Redesigning a Minibinder Against a Mesorhizobium PDZ Domain

A tyrosine, with its broad aromatic ring and hydrogen-bonding hydroxyl, stood out on the last strand of the target, a PDZ domain-containing protein from an unclassified Mesorhizobium. An 89-residue minibinder was modelled against this site. Every structure and binding outcome described here was predicted by computation, and none was measured.

Target sequence: MELMVQLAEANTVSMRLIKGEGLLAGVVLTDISPDSAAYGRTDGAEIASVDPESNAAAAGLSAGDFIVSVDQHPVHSATQVAQSARRSDRLLLLGIFHGGGMQYVVVR

Starting binder sequence: SSNWSELNFAARVEAPDGRIVLATMRARKVGDKVVIEAAAKLIDSEGNLISEKNIRRQRMEIYLDLSREEMLDIFLIWLQAYIDKYVLN

Co-folded model of the target and the binder:
Amino acid sequence: MELMVQLAEANTVSMRLIKGEGLLAGVVLTDISPDSAAYGRTDGAEIASVDPESNAAAAGLSAGDFIVSVDQHPVHSATQVAQSARRSDRLLLLGIFHGGGMQYVVVR
Amino acid sequence: SSNWSELNFAARVEAPDGRIVLATMRARKVGDKVVIEAAAKLIDSEGNLISEKNIRRQRMEIYLDLSREEMLDIFLIWLQAYIDKYVLN
Repeated sequence: MELMVQLAEANTVSMRLIKGEGLLAGVVLTDISPDSAAYGRTDGAEIASVDPESNAAAAGLSAGDFIVSVDQHPVHSATQVAQSARRSDRLLLLGIFHGGGMQYVVVR
Repeated sequence: SSNWSELNFAARVEAPDGRIVLATMRARKVGDKVVIEAAAKLIDSEGNLISEKNIRRQRMEIYLDLSREEMLDIFLIWLQAYIDKYVLN
């Protein structure tokens, strides 16, 4: 039983949920899950949810999208996405990995 | 205004050390998307290419009705990222 408890604790994944602000208001970001098919294939942050009334939803962002760049600067974590997005108040140019392909989305 | 079918932007940015960025962006409305072709290079004060490794070309497709002013914002964002990577690093 002690080995089983240690294995359960060793398999525990601690994930942070980061609320987007500004132009990303209504977006919840997380780091890419080890269980995700994108783990190891792309870097950045996963969109965990998008408020359907948000600017992000109007721009076409969806849960399960991966943000890989903000204003053409590569990003590697949910925290970095949120920090980079704070610098922009008129529009964000996002690099998005979706369905195995790259897309660019503008949030305004 | 969103009443445009093609836009062409160009910029010449002189760094304090005399290097010059030459950048262009062409934007075209095609159906429900804007097709963007951006390019930049870095030259010395005599007009010579500093390195082929500093040439950037990028194509983007954006599914949003963008105004001329928003396209200019996108150009300036793209150009600043180029400057950050190749001029300030």

In the starting model, the binder's fourth strand and the loop after it met the target's Y104, L93, V106 and R108. The binder's first helix lay against the target's loop residues D71, Q72, H73, R90 and L91. Each mutant was made from the parent sequence, meaning the best binder up to that point, and was compared with it.

1. A81S+D84G changed two helix residues: A81 had rested against the target's Q72, and D84 had touched and hydrogen-bonded to its H73. In silico, affinity fell far below that of the parent sequence. The mutant could not be placed reliably on the target. Glycine cannot supply the side-chain hydrogen bond, and both new residues favor helices less than alanine does, so either substitution may have contributed.

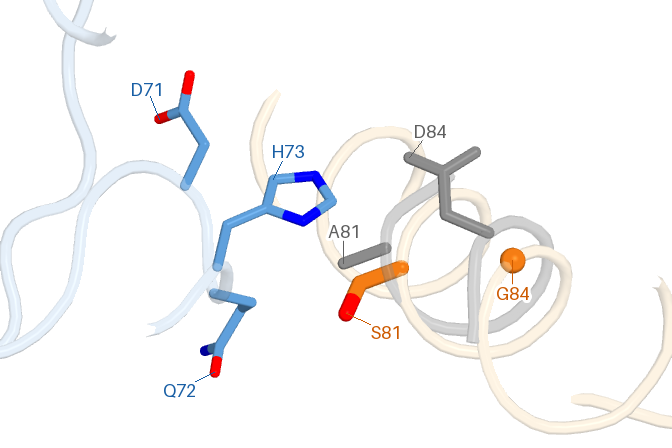
A81S+D84G near the target's D71, Q72 and H73, with old side chains in gray, new ones in orange and target residues in blue. In every panel, a dashed line is a polar contact in that particular model; the text counts only contacts that most of the models share.

2. L64Y+E70M+D73P altered the loop and helix. L64 had contacted the target's V106 and R108, while E70 and D73 had touched its L91 and formed salt bridges with its R108 and R90, respectively. Per the model, the combination probably lowered affinity greatly. No dependable binding arrangement emerged. Removing both acids and putting proline in a helix were plausible causes, though their effects could not be separated from the tyrosine's.

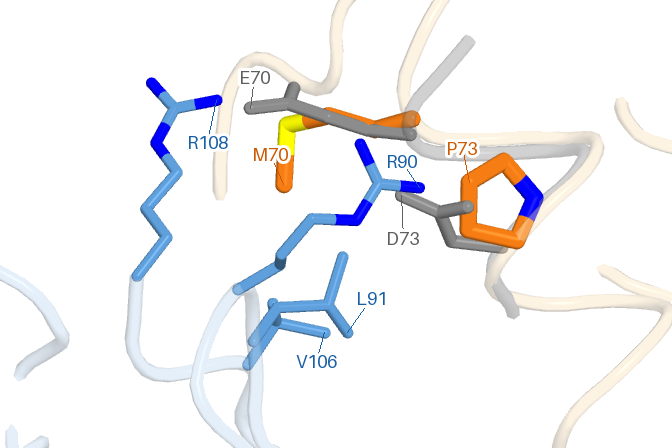
E70M and D73P, overlaid on the earlier pose, with the target's R90, L91, V106 and R108.

3. E61K+E70D reversed the charge of a strand residue that grazed the target's Y104 and shortened the helix acid that contacted its L91 and R108. The mutant was predicted to engage the target more strongly and became the parent sequence. D70 kept the packing and the salt bridge, K61 remained marginal, and the binder's D73 slipped away from the target's L91. These contacts did not explain the gain or show which substitution produced it.

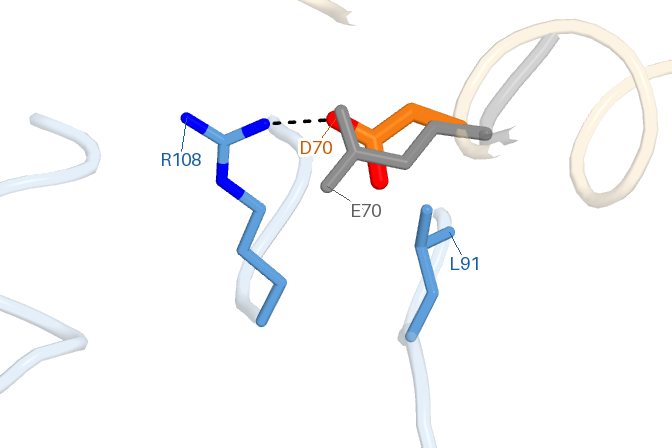
E70D beside the target's L91 and R108.

4. L66E replaced a loop leucine that had leaned on the target's V106. Computed affinity declined steeply relative to the parent sequence. The model found no convincing complex, probably because a carboxylate pays heavily for giving up water beside a nonpolar valine.

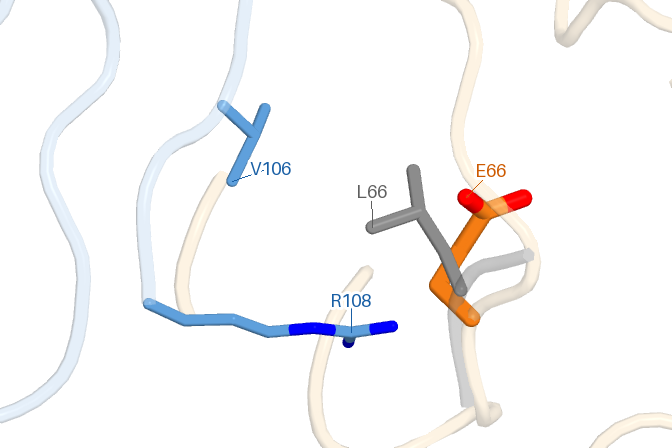
L66E near the target's V106 and R108.

5. W78K exchanged the helix tryptophan that had lain against the target's Q72. The model indicated that this substitution greatly weakened binding. The binder's position became uncertain. A flexible, charged lysine presumably could not replace the flat indole surface, which may also have supported the binder's own fold.

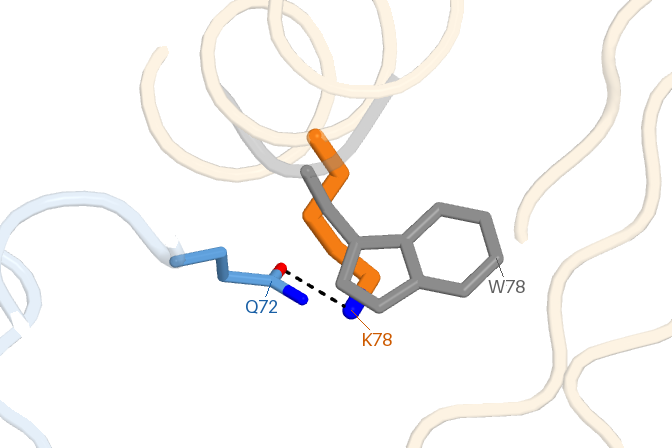
W78K beside the target's Q72.

6. Q58N+E69L shortened a strand glutamine that hydrogen-bonded to the target's Q72 and Y104, and replaced a helix glutamate at the fringe of its R90. The mutant was expected to engage the target far less strongly than the parent sequence. It adopted no trustworthy pose. Asparagine, one methylene shorter, may have been unable to span both partners, but E69L could also have been responsible.

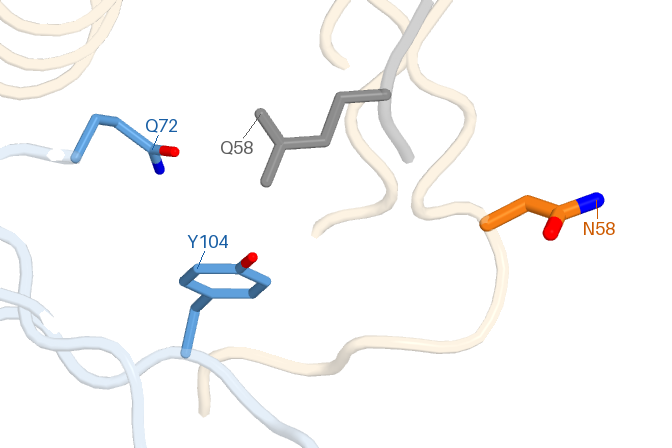
Q58N, superimposed on the earlier pose, with the target's Q72 and Y104.

7. I62R+S67G+D73N touched strand, loop and helix. I62 had packed against the target's Y104 and V106, S67 had brushed its R108, and D73 had paired with its R90. In silico, affinity declined. The binder moved to a different pose in which none of the new residues held a lasting contact. Arginine seemed a poor match for the hydrophobic patch, although the lost acid or a more flexible loop might also have mattered.

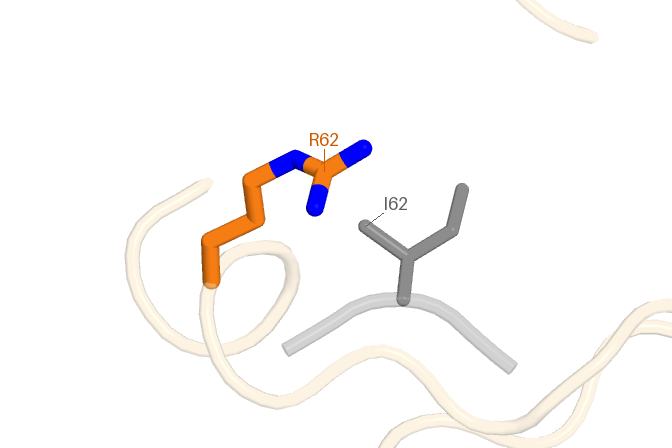
I62R with the old binder laid onto the new pose, where no target residue is near enough to draw.

8. L64Q put a polar amide in place of the loop leucine that touched the target's V106 and R108. Per the model, it probably boosted affinity, and the mutant became the parent sequence. Q64 gave up the R108 contact but still packed against V106 and now hydrogen-bonded to its backbone. The binder's I77 also gained contact with the target's L91. Glutamine likely suited this spot because it could cover the valine while satisfying a backbone polar group, which leucine cannot do.

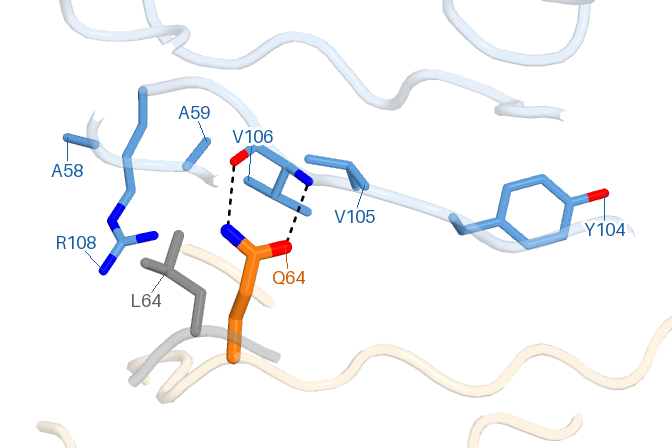
L64Q among the target's A59, Y104, V105, V106 and R108.

9. D84N removed the charge from the helix residue that touched and hydrogen-bonded to the target's H73. The mutant engaged the target less strongly than the parent sequence in the prediction. N84 preserved both interactions, although the binder's I77 lost the target's L91. A neutral amide may have made a weaker partner for histidine, or the helix may have shifted subtly.

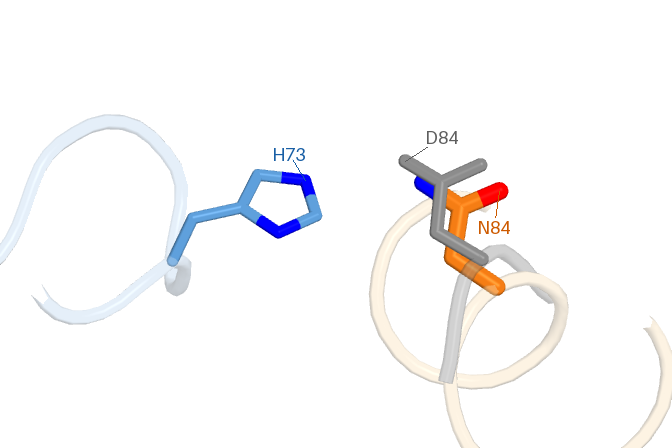
D84N beside the target's H73.

10. K61R exchanged one basic residue for another at the strand position that only skimmed the target's Y104. In silico, affinity was on par with that of the parent sequence, which was retained. R61 was just as peripheral, and the binder's D84 lost its packing against the target's H73. With so little contact, this position apparently accepted either base.

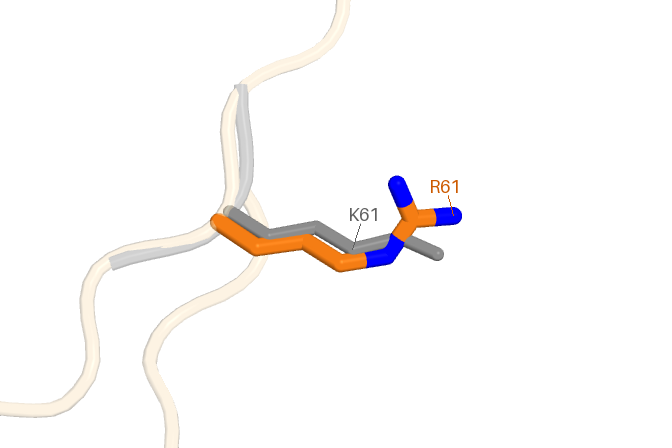
K61R, with no target residue close enough to be shown.

11. L66V+E69S+I77M changed the loop leucine on the target's V106, the helix glutamate at the edge of its R90, and the helix isoleucine against its D71 and L91. The model suggested a large loss of affinity. It could not settle on a bound structure. Valine may have fallen short of V106, in keeping with the sensitivity seen for L66E, but the other substitutions clouded that reading.

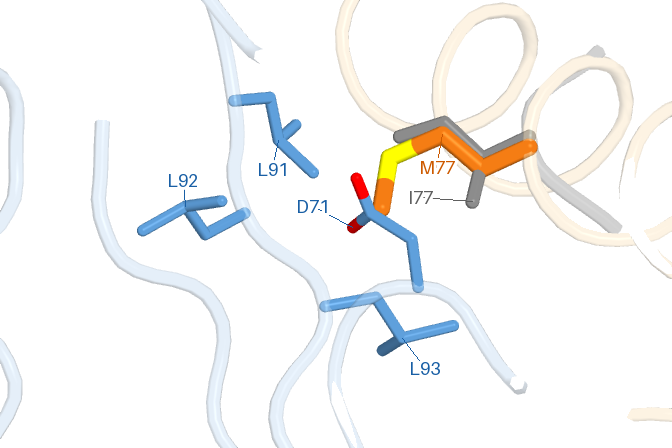
I77M, overlaid on the earlier pose, near the target's D71, L91, L92 and L93.

12. K61E+Q64L restored two starting residues. K61 had lain just at the edge of the target's Y104, and Q64 had touched its V106 and bonded to the backbone there. The mutant was predicted to bind less strongly than the parent sequence. E61 stayed marginal, L64 contacted the target's V106 and R108, and the binder's M60 picked up the target's L93. The added packing apparently did not make up for the missing hydrogen bond, consistent with mutant 8, though K61E may have shared in the loss.

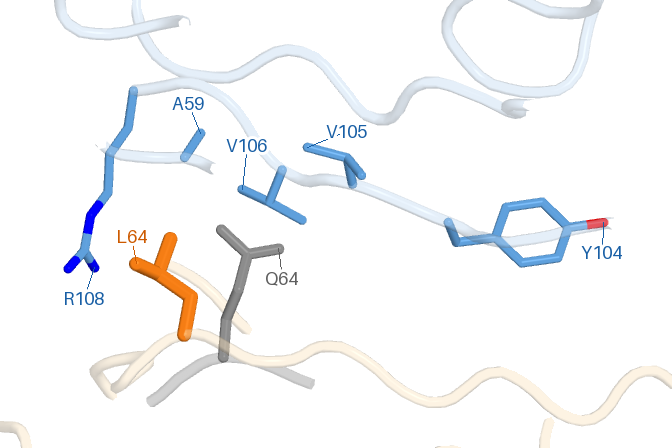
Q64L with the target's A59, Y104, V105, V106 and R108.

13. S45K+R56E+D84E altered a loop serine with no regular target contact, a strand arginine hydrogen-bonded to the target's Q72, and the helix aspartate on its H73. Computed affinity declined. K45 and E56 made no persistent contact, and the binder's I77 left the target's L91. E84 no longer packed against H73 but kept the hydrogen bond and added a salt bridge to the target's R87. Losing the arginine's bond and the packing may have outweighed the new ion pair.

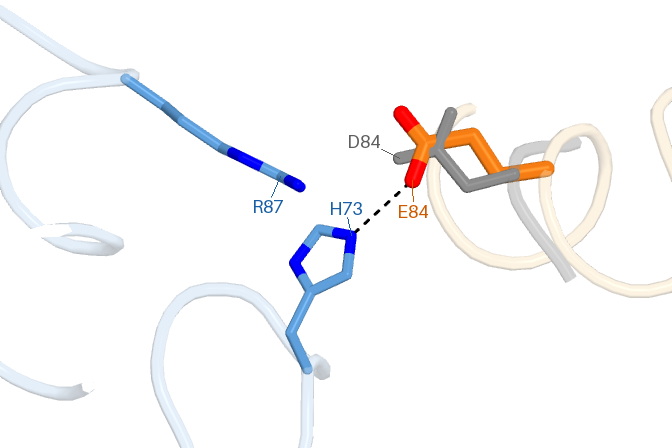
D84E with the target's H73 and R87.

14. P16E+R68E+D73E introduced three glutamates. P16 in a loop and R68 in the helix had no steady partner on the target, whereas D73 touched its R90 and L91 and formed a salt bridge with R90. Per the model, the combination probably raised affinity, and it became the parent sequence. E73 kept both interactions with R90 but left L91, while E16 and E68 remained out of contact. Extra negative charge may have complemented the target's arginines, though no single substitution could be credited.

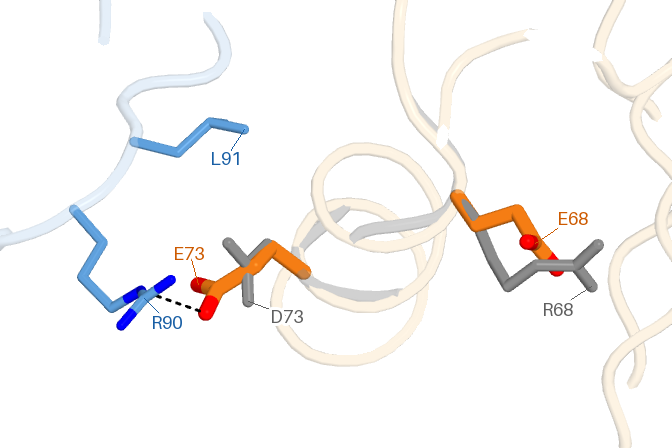
D73E and R68E, shown with the target's R90 and L91.

15. I62V+E73S trimmed the strand isoleucine on the target's Y104 and V106 and removed the helix acid paired with its R90. The mutant was expected to engage the target about as strongly as the parent sequence, which stayed in place. V62 reached only Y104, and S73 touched the target's L91 instead of R90. The binder's K61 gained a backbone-to-backbone hydrogen bond with Y104, which may have offset the losses. The salt bridge to R90 thus appeared dispensable in this setting.

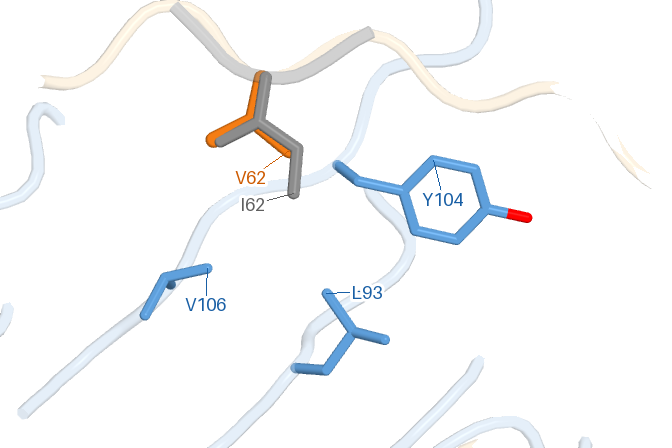
I62V near the target's L93, Y104 and V106.

16. I74N placed an amide at the helix position that had packed against the target's L91 and V106. In silico, affinity dropped sharply, and no credible complex was obtained. Asparagine would probably have removed hydrophobic packing and buried a polar group with no hydrogen-bonding partner.

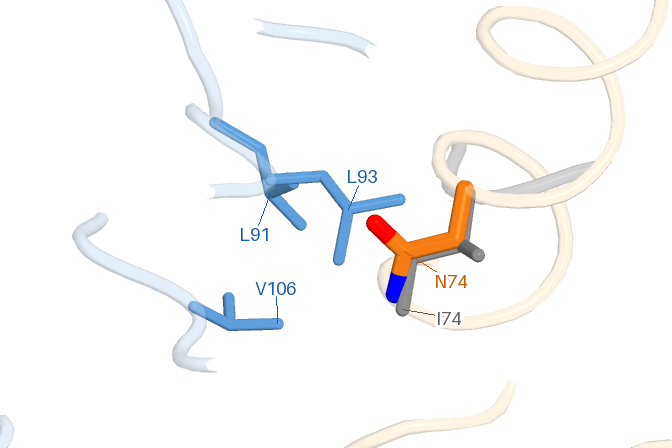
I74N, superimposed on the earlier pose, with the target's L91, L93 and V106.

17. E73N+I77V changed the helix glutamate paired with the target's R90 and the isoleucine resting on its D71. The model pointed to lower affinity than for the parent sequence. N73 touched the target's R90 and L91 without a salt bridge, V77 still met D71, and the binder's D70 lost L91. Since mutant 15 had tolerated losing that bridge, the smaller valine or the altered packing may have mattered as well.

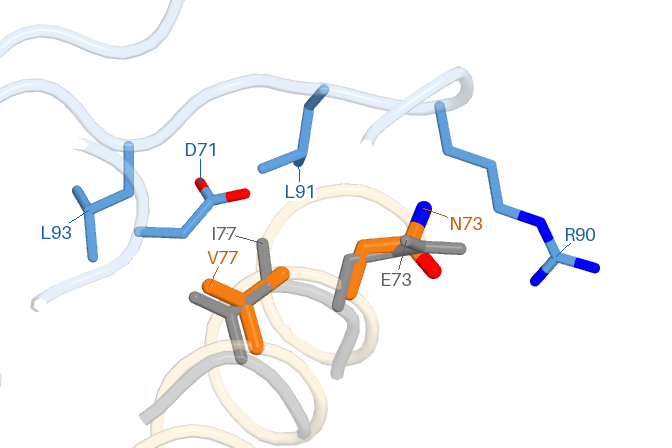
I77V and E73N with the target's D71, R90, L91 and L93.

The best design was mutant 14, which carried P16E+E61K+L64Q+R68E+E70D+D73E. It had a confidently modelled interface and was predicted to bind far better than the starting binder.

Final binder sequence: SSNWSELNFAARVEAEDGRIVLATMRARKVGDKVVIEAAAKLIDSEGNLISEKNIRRQRMKIYQDLSEEDMLEIFLIWLQAYIDKYVLN

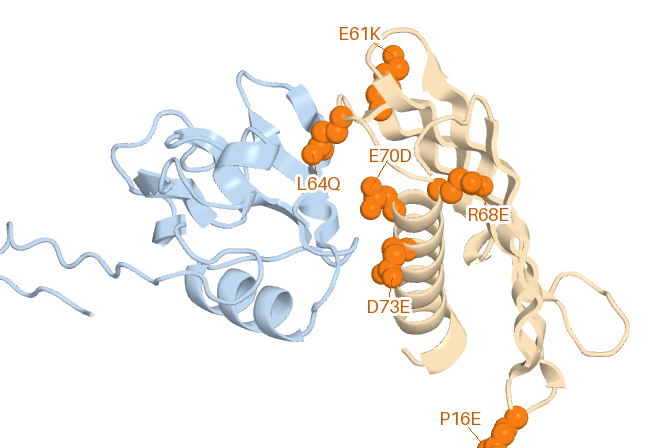
The final complex, with the target in pale blue, the binder in pale orange and side chains that differ from the start as orange spheres.

The predictions favored a hydrophobic center covering the target's L91, Y104 and V106, supplied by the binder's M60, I62, L66 and I74. Beside it, they favored glutamine at binder position 64, which reached the backbone of the target's V106. The target's Q72 was met by hydrogen bonds from the binder's R56 and Q58, the latter also reaching Y104, and by packing from W78 and A81. The binder's I77 covered the target's D71.

At the rim, the models preferred aspartate to asparagine at binder position 84, opposite the target's H73. The best design held the target's R108 with D70 and the backbone of D65, and its R90 with E73, although that last pairing seemed replaceable. Binder position 61 took lysine or arginine equally well.

The substitutions most clearly disfavored on their own were glutamate at binder position 66, asparagine at 74 and lysine at 78. The predictions therefore argued for keeping those side chains large and hydrophobic, and for placing polar groups where the target offered them a partner.